Researcher: How does an antibody grip a surface where exposed strand backbone and small nonpolar patches lie among charged side chains? The target is an SH3 domain-containing protein from Amycolatopsis antarctica.

Target: MGIGVATAATLLTMSAPAGAQTSDVQPADVHAADTLLYAGPNGASIRETASSKGKLVEHVSAGTGIRVQCRTTSSAGNYWYRIYSLPKNTYVYSGNMTSAPGIPSC

Starting antibody Fv: VH: QVQLKESGPGLVAPSQSLSITCTVSGFELSERLMHWVRQPPGKGLEWLGIIFFDGITFYDSALMSRLSISKDNSKSQVFLKMNSLQSTDTAMYYCASTPNDSLYYEDYWGQGTLVTVSA VL: DVLMTQTPLSLPVSLGDQASISCRSSQIRLRLYYTIEVEWYLQKPGQSPKLLIYKNSRRASGVPDRFSGSGSGTDFTLKISGVEAEDLGVYYCFQPVQAPHTFGGGTQLEIK

Here is the predicted structure of the unmutated complex.
Amino acid sequence: MGIGVATAATLLTMSAPAGAQTSDVQPADVHAADTLLYAGPNGASIRETASSKGKLVEHVSAGTGIRVQCRTTSSAGNYWYRIYSLPKNTYVYSGNMTSAPGIPSC
Amino acid sequence: QVQLKESGPGLVAPSQSLSITCTVSGFELSERLMHWVRQPPGKGLEWLGIIFFDGITFYDSALMSRLSISKDNSKSQVFLKMNSLQSTDTAMYYCASTPNDSLYYEDYWGQGTLVTVSA
Amino acid sequence: DVLMTQTPLSLPVSLGDQASISCRSSQIRLRLYYTIEVEWYLQKPGQSPKLLIYKNSRRASGVPDRFSGSGSGTDFTLKISGVEAEDLGVYYCFQPVQAPHTFGGGTQLEIK
Repeated sequence: MGIGVATAATLLTMSAPAGAQTSDVQPADVHAADTLLYAGPNGASIRETASSKGKLVEHVSAGTGIRVQCRTTSSAGNYWYRIYSLPKNTYVYSGNMTSAPGIPSC
Repeated sequence: QVQLKESGPGLVAPSQSLSITCTVSGFELSERLMHWVRQPPGKGLEWLGIIFFDGITFYDSALMSRLSISKDNSKSQVFLKMNSLQSTDTAMYYCASTPNDSLYYEDYWGQGTLVTVSA
Repeated sequence: DVLMTQTPLSLPVSLGDQASISCRSSQIRLRLYYTIEVEWYLQKPGQSPKLLIYKNSRRASGVPDRFSGSGSGTDFTLKISGVEAEDLGVYYCFQPVQAPHTFGGGTQLEIK
């Protein structure tokens, strides 16, 4: 929503999806193009950059659903999924996720 | 015209294995995820497991040691296998495809196949 | 696992009444990602289940607008304005966001 207003200390709580809070607050889904994927058997690490050296934000357990916007390629040539997050988007290695057809390139 | 049809053994003895085949027409299994769901007589729906586009599976936690889901995309078939059957496994067994939002929004269910576990 | 608790278990109504069915999840998801999202299914007597609502509030194709879904966090509601005879059956909520996926226990909508 209003990303330019949020402070670093409270941005995560303010940016939590409020998409189901009201029937008319958003276009039907602000993440309409995002694809729901799931962390694989070993879970998945969400990072600040599309790199295994990127700062860890969170590790999620197997079966955790994650909406991904698009696929990007790291400097090492590996595919990563971009995740909408505030203040900045985050990333997850595609090899640790389920896959789906039709995920766009970033 | 989408159709899902389960085909199973009907009556099975305790301790034996159950195999059910779901035959699909009207979409490609490589493009949809598929669930297995059961319903004991007079009771609610119980989710059993899912197989994703790429063949990754997840199962109900209590049943996972007895349960296996696989598919053959070229034959348009999804398979459920359950070992060590007990009378409490008596249920209507359904295969289903449910929404995967940005890809498709329809749901499709087979009519179900009754499996009775009886000595 | 995420548990989905439905109330009431049985909901007797008169035709034309408003009906309200509640579904509560045992967990709320991570703050940076989507919370629990629910689907609502109707199983009419002798039939397979059929989708009514997905993503908390979106009606499936062909579903009358007297059906509405709402909720977020851990609390989700299906409302039926002006219940008709064809609406009778058992309603289930379902969460597809965390594997293993789970159904609620069901709510039987029936005529008084």

Modeller: It has to pair the polar groups it buries while fitting the nonpolar patches. All structures and binding effects here are computed predictions, not laboratory measurements. Numbering runs sequentially along each chain.

Researcher: Is lysine in place of light-chain Arg58 good or bad for binding?

Modeller: Neither, by prediction. The arginine only grazes target Ala28 and Asp29, and lysine makes no lasting contact, so there seems little to lose. The starting design remains the current lead.

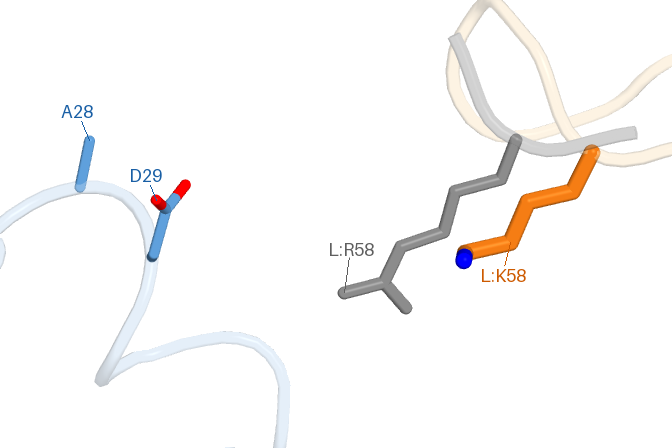
Lysine in place of light-chain Arg58 near target Ala28 and Asp29, with the old side chain gray, the new orange and target residues blue. Only one of the repeated predictions is pictured each time, with dashes for its possible hydrogen bonds; the discussion ignores those that don't recur across predictions.

Researcher: True or false: tyrosine in place of heavy-chain Phe52 would favor binding.

Modeller: True in the prediction, and this becomes the current lead. Both rings rest against target Tyr38 and Thr98, and the added hydroxyl shows no hydrogen bond. The pose adjusts, bringing heavy-chain Phe58 against target Gly40, so the benefit may be indirect.

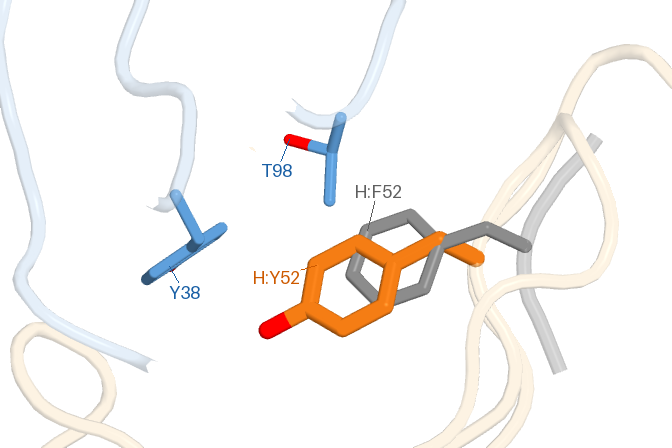
Tyrosine in place of heavy-chain Phe52, beside target Tyr38 and Thr98.

Researcher: Any binding penalty from lysine in place of heavy-chain Tyr108 with arginine in place of light-chain Ala99?

Modeller: Yes, a large predicted one, and no reliable pose emerges. Tyr108 has no lasting target contact, whereas Ala99 nestles against target Gly63, hydrogen-bonding backbone to backbone. Arginine may be too bulky there, but either substitution could be responsible.

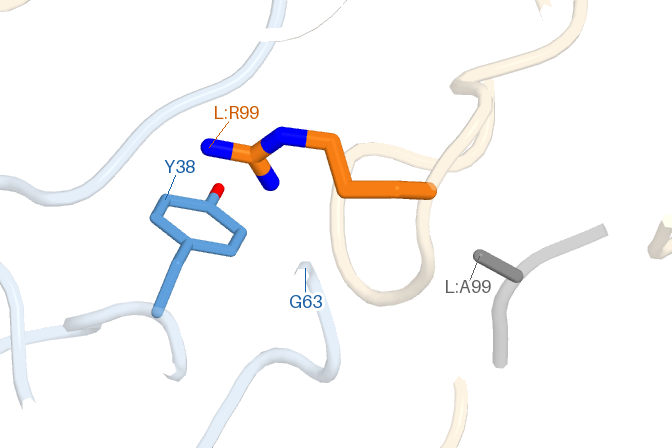
Arginine in place of light-chain Ala99, with target Tyr38 and Gly63.

Researcher: Does the antibody bind better with methionine in place of light-chain Pro96?

Modeller: No, about the same in the model, so the current lead stays. Both residues hydrogen-bond to target Tyr38 through their backbone, which probably explains why the side chain can change.

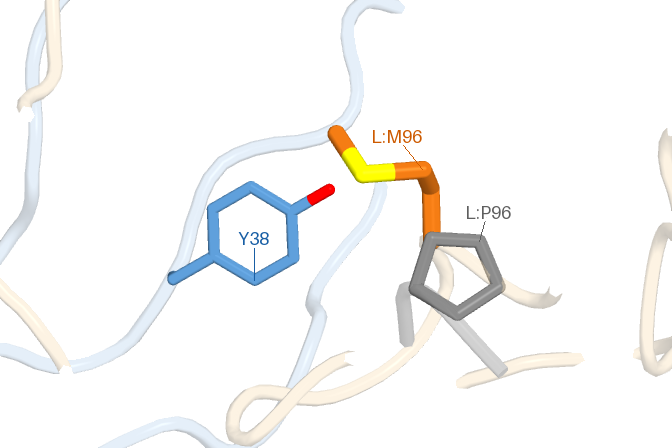
Methionine in place of light-chain Pro96, beside target Tyr38.

Researcher: Good or bad for binding: arginine in place of heavy-chain Tyr52?

Modeller: Bad, by a wide predicted margin. Arginine still lies against target Tyr38 and Thr98 and adds a hydrogen bond to the Ser99 backbone, while heavy-chain Phe58 moves off target Gly40 and Ala62. Burying a charge where a neutral ring sits may cost more than the bond repays.

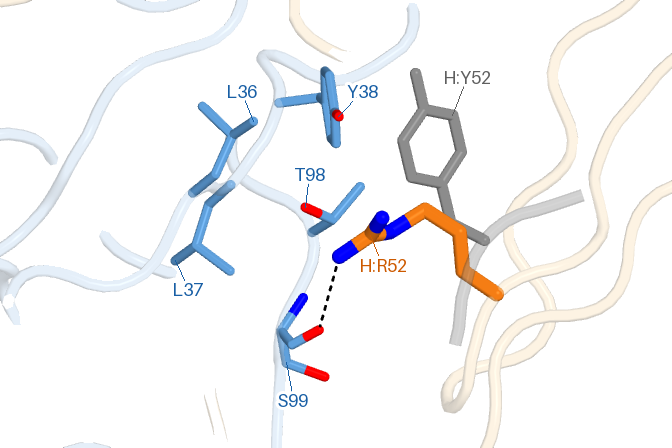
Arginine in place of heavy-chain Tyr52, among target Tyr38, Thr98 and Ser99.

Researcher: True or false: phenylalanine in place of light-chain Tyr33, with leucine in place of light-chain Ala99, would favor binding.

Modeller: False; the pair is predicted to disfavor it strongly. Tyr33 touches target Ile46, Ile66 and Ile83 and hydrogen-bonds to Glu58; phenylalanine holds none of these. Leucine touches target Tyr38 and Gly63 but loses alanine's backbone bond. The missing hydroxyl or the added bulk could each matter.

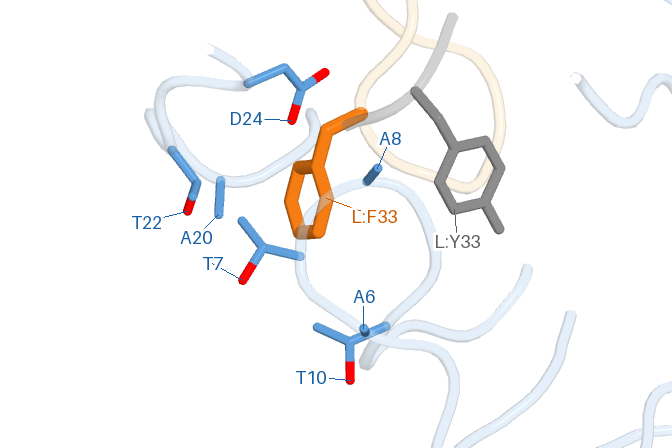
Phenylalanine in place of light-chain Tyr33, with the old binder laid onto the new pose and target residues including Ala6, Thr7 and Asp24.

Researcher: Is there a penalty for serine in place of light-chain Lys55?

Modeller: None is predicted, and no bonus either, so we keep lysine. It sits near the like charge of target Arg67, while serine makes no lasting contact. Relieving that apparent repulsion seems to buy nothing overall.

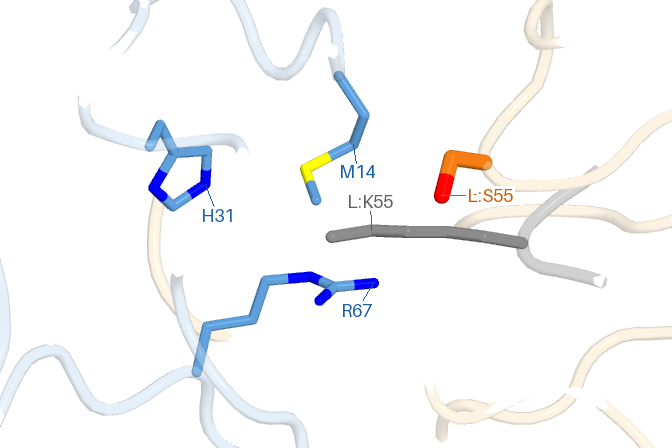
Serine in place of light-chain Lys55, with target Met14, His31 and Arg67.

Researcher: Is binding better with valine in place of heavy-chain Glu106?

Modeller: No, it is predicted to be much worse. Neither residue holds a target contact, but the pose shifts, breaking heavy-chain Asp101's salt bridge to target Arg67 and heavy-chain Asp54's hydrogen bond to target Ser99. Glu106 may help shape its loop, CDR-H3.

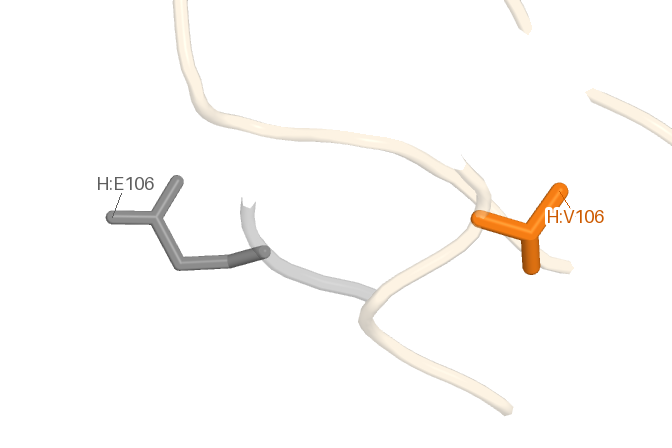
Valine in place of heavy-chain Glu106, with the old binder laid onto the new pose and no target residue close enough to draw.

Researcher: Leucine in place of heavy-chain Phe53, with serine in place of light-chain Arg31: good or bad?

Modeller: Good, the prediction says, and both enter the current lead. Leucine keeps the ring's packing against target Ala100 and Pro101. Serine gives up a salt bridge to target Glu58 and only brushes that area. Meanwhile heavy-chain Asn100 and Ser102 gain backbone pairing with target Leu36 and Asp34, respectively. The smaller side chains may let CDR-H3 settle along the target's backbone, though neither can be credited alone.

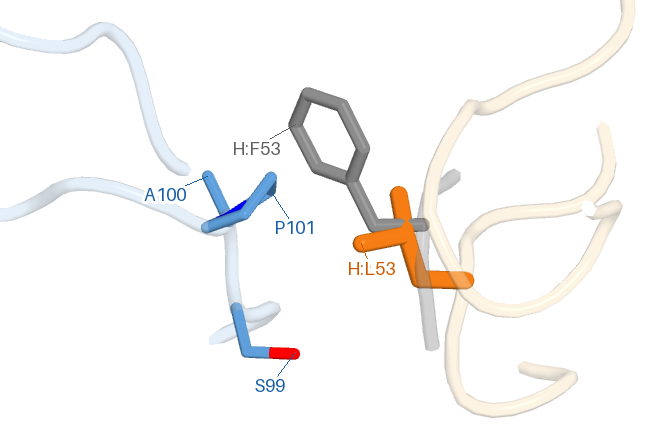
Leucine in place of heavy-chain Phe53, beside target Ser99, Ala100 and Pro101.

Researcher: True or false: valine in place of heavy-chain Phe58, with threonine in place of heavy-chain Asp101, would favor binding.

Modeller: False; predicted binding falls sharply. Phe58 covers target Ala62 and Gly63, which the shorter valine does not reach. Asp101 now only skims target Asp34, while threonine packs against and hydrogen-bonds to target Thr35. Losing the ring is a plausible cause, but this trial cannot isolate it.

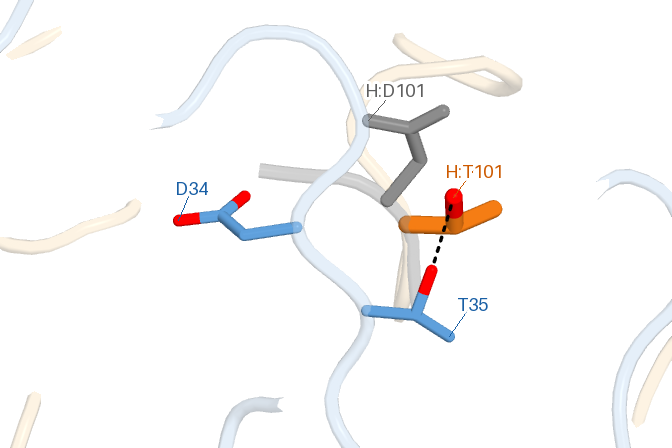
Threonine in place of heavy-chain Asp101 near target Asp34 and Thr35, with the old binder laid onto the new pose.

Researcher: Any penalty from leucine in place of heavy-chain Asn100 with serine in place of light-chain Gln98?

Modeller: Yes, a predicted penalty. Asn100 bonds to the backbone of target Leu36 through both its backbone and its amide; leucine merely touches target Ala100. Gln98 hydrogen-bonds to target Gly63 and Thr64, and serine appears too short to do so. Either loss could matter.

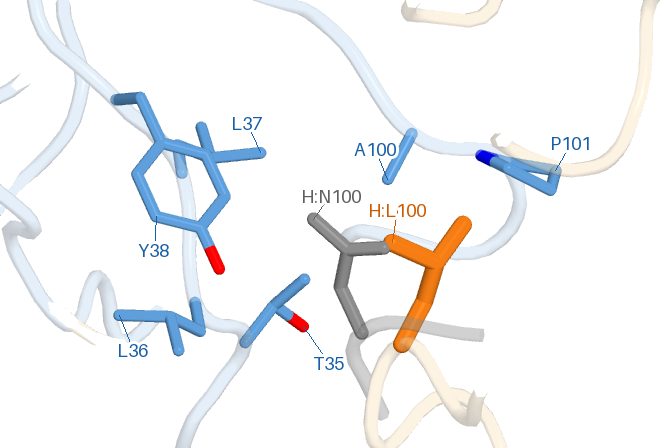
Leucine in place of heavy-chain Asn100, with target Thr35, Leu36 and Ala100.

Researcher: Does it bind better with tyrosine in place of heavy-chain Asn100?

Modeller: No, worse in the model. Tyrosine keeps the backbone pairing with target Leu36 and leans on Thr35, but the side-chain bond to Leu36 goes. This single substitution suggests that a compact amide suits the exposed strand better than a ring.

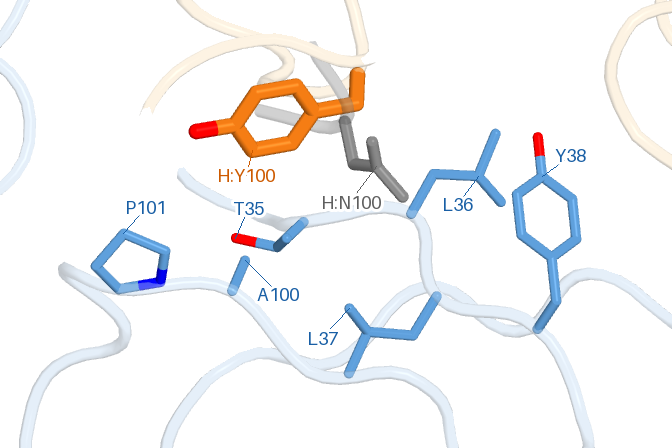
Tyrosine in place of heavy-chain Asn100, beside target Thr35 and Leu36.

Researcher: Is tryptophan in place of heavy-chain Tyr52, with serine in place of heavy-chain Asn100, good or bad?

Modeller: Very bad for predicted binding. Tryptophan keeps the contacts with target Tyr38 and Thr98. Serine retains backbone pairing with target Leu36 but loses the side-chain bond and packing there. That again points to the amide, although the larger ring may contribute.

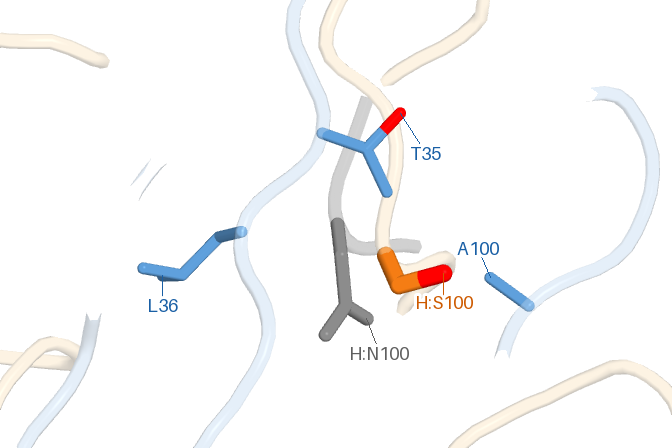
Serine in place of heavy-chain Asn100 near target Thr35, Leu36 and Ala100, with the old binder laid onto the new pose.

Researcher: True or false: arginine in place of light-chain Leu32 would favor binding.

Modeller: False; it is expected to weaken binding. Both residues hydrogen-bond through their backbone to target Glu58, but leucine also rests against it, whereas arginine lies against Val57. No salt bridge forms, so the new charge may go uncompensated.

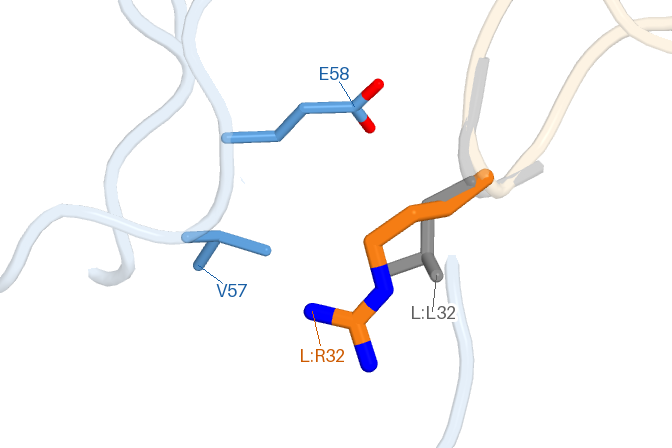
Arginine in place of light-chain Leu32, beside target Val57 and Glu58.

Researcher: Any penalty from proline in place of heavy-chain Ser102 with asparagine in place of light-chain Arg58?

Modeller: Yes, the model predicts one. Ser102 hydrogen-bonds to target Ala32 and Asp34; proline, lacking both a hydroxyl and a backbone NH, just touches Thr35. Arg58 now forms a salt bridge with target Asp29, which asparagine loses. Heavy-chain Asn100 also releases target Leu36, so the damage may be shared.

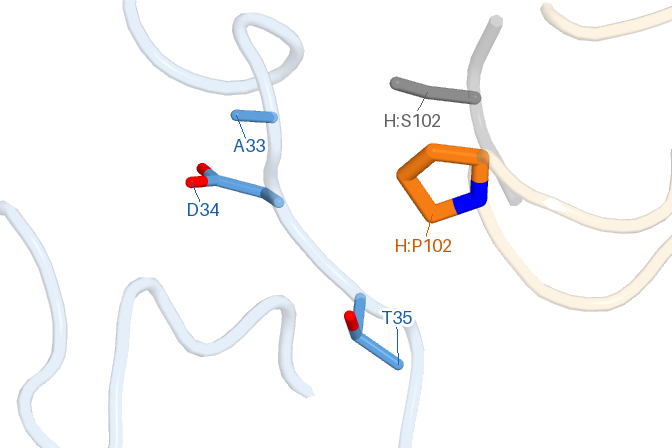
Proline in place of heavy-chain Ser102, beside target Ala33, Asp34 and Thr35.

Researcher: Does binding improve with tyrosine in place of heavy-chain Asp101 and phenylalanine in place of light-chain Ser31?

Modeller: No, it is predicted to stay about the same, and neither is kept. Both old residues touch the target only lightly. Tyrosine pairs its backbone with target Leu36 and packs against Leu36 and Arg67, while phenylalanine meets target Ile46, Val60, Thr64 and Ile66. However, heavy-chain Asn100 loses its own backbone pairing with Leu36, so gains and losses may cancel.

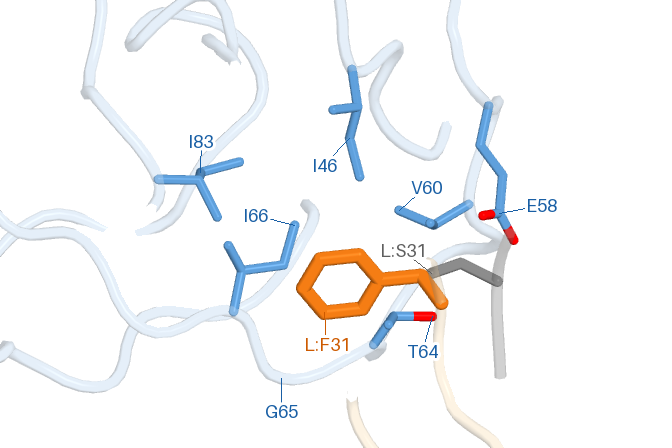
Phenylalanine in place of light-chain Ser31, among target Ile46, Val60, Thr64 and Ile66.

Researcher: Good or bad: threonine in place of light-chain Ser31, with tryptophan in place of light-chain Leu32?

Modeller: Bad, as modelled. Threonine loses serine's faint contacts. Tryptophan abandons target Glu58 for Tyr84, Ser85 and Leu86, with a backbone bond to target His31, and heavy-chain Asn100 lets go of target Leu36. The added bulk may push the antibody into a poorer pose.

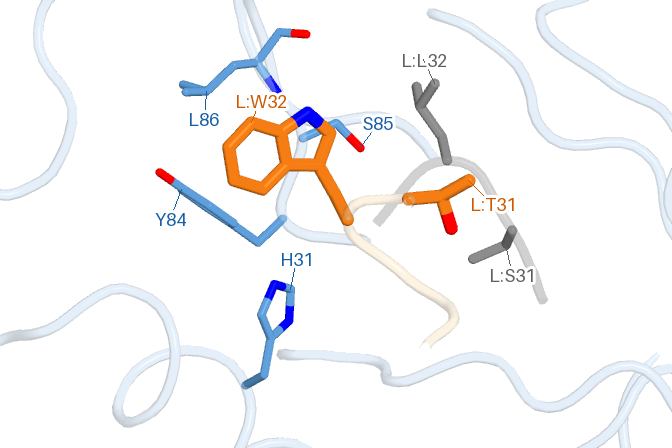
Tryptophan and threonine in place of light-chain Leu32 and Ser31, with target His31, Tyr84, Ser85 and Leu86 and the old binder laid onto the new pose.

Researcher: Which design comes out best overall?

Modeller: The one carrying heavy-chain Tyr52 and Leu53 and light-chain Ser31. It has a confidently modelled interface and is predicted to bind far better than the start.

Final design: VH: QVQLKESGPGLVAPSQSLSITCTVSGFELSERLMHWVRQPPGKGLEWLGIIYLDGITFYDSALMSRLSISKDNSKSQVFLKMNSLQSTDTAMYYCASTPNDSLYYEDYWGQGTLVTVSA VL: DVLMTQTPLSLPVSLGDQASISCRSSQIRLSLYYTIEVEWYLQKPGQSPKLLIYKNSRRASGVPDRFSGSGSGTDFTLKISGVEAEDLGVYYCFQPVQAPHTFGGGTQLEIK

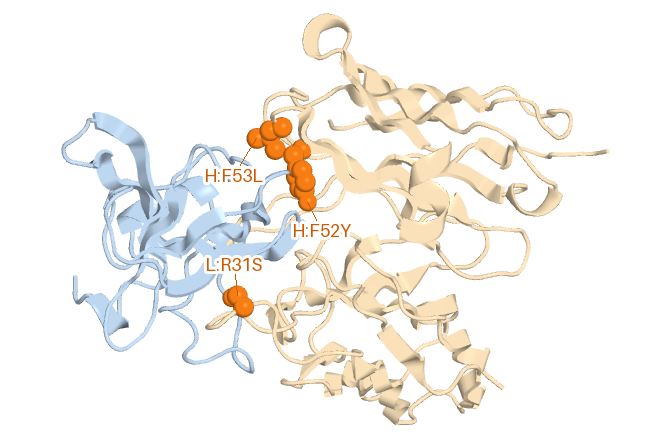
The whole final complex, with the target pale blue, the binder pale orange and side chains that differ from the start as orange spheres.

Researcher: What does this target want from a binder?

Modeller: The predictions favor hydrogen bonds along its exposed backbone, flanked by modest packing. In the heavy chain, that means an amide at 100 for target Leu36 and a small hydroxyl at 102 for Ala32 and Asp34. Tyrosine at 52 covers target Tyr38 and Thr98, leucine at 53 meets Ala100 and Pro101, and a ring at 58 covers Ala62 and Gly63.

In the light chain, they favor leucine at 32 against target Glu58, and Gln98 and a small Ala99 along Gly63 and Thr64. Light-chain Glu37 and Arg58 pair with target Arg67 and Asp29. Several of these preferences rest on paired substitutions or contacts alone, so they are tentative.

The predictions argue against arginine at heavy-chain 52 or light-chain 32, valine at heavy-chain 106 and, less certainly, bulk at light-chain 99. Extra contacts appear to offer little when they disturb the backbone bonds already in place.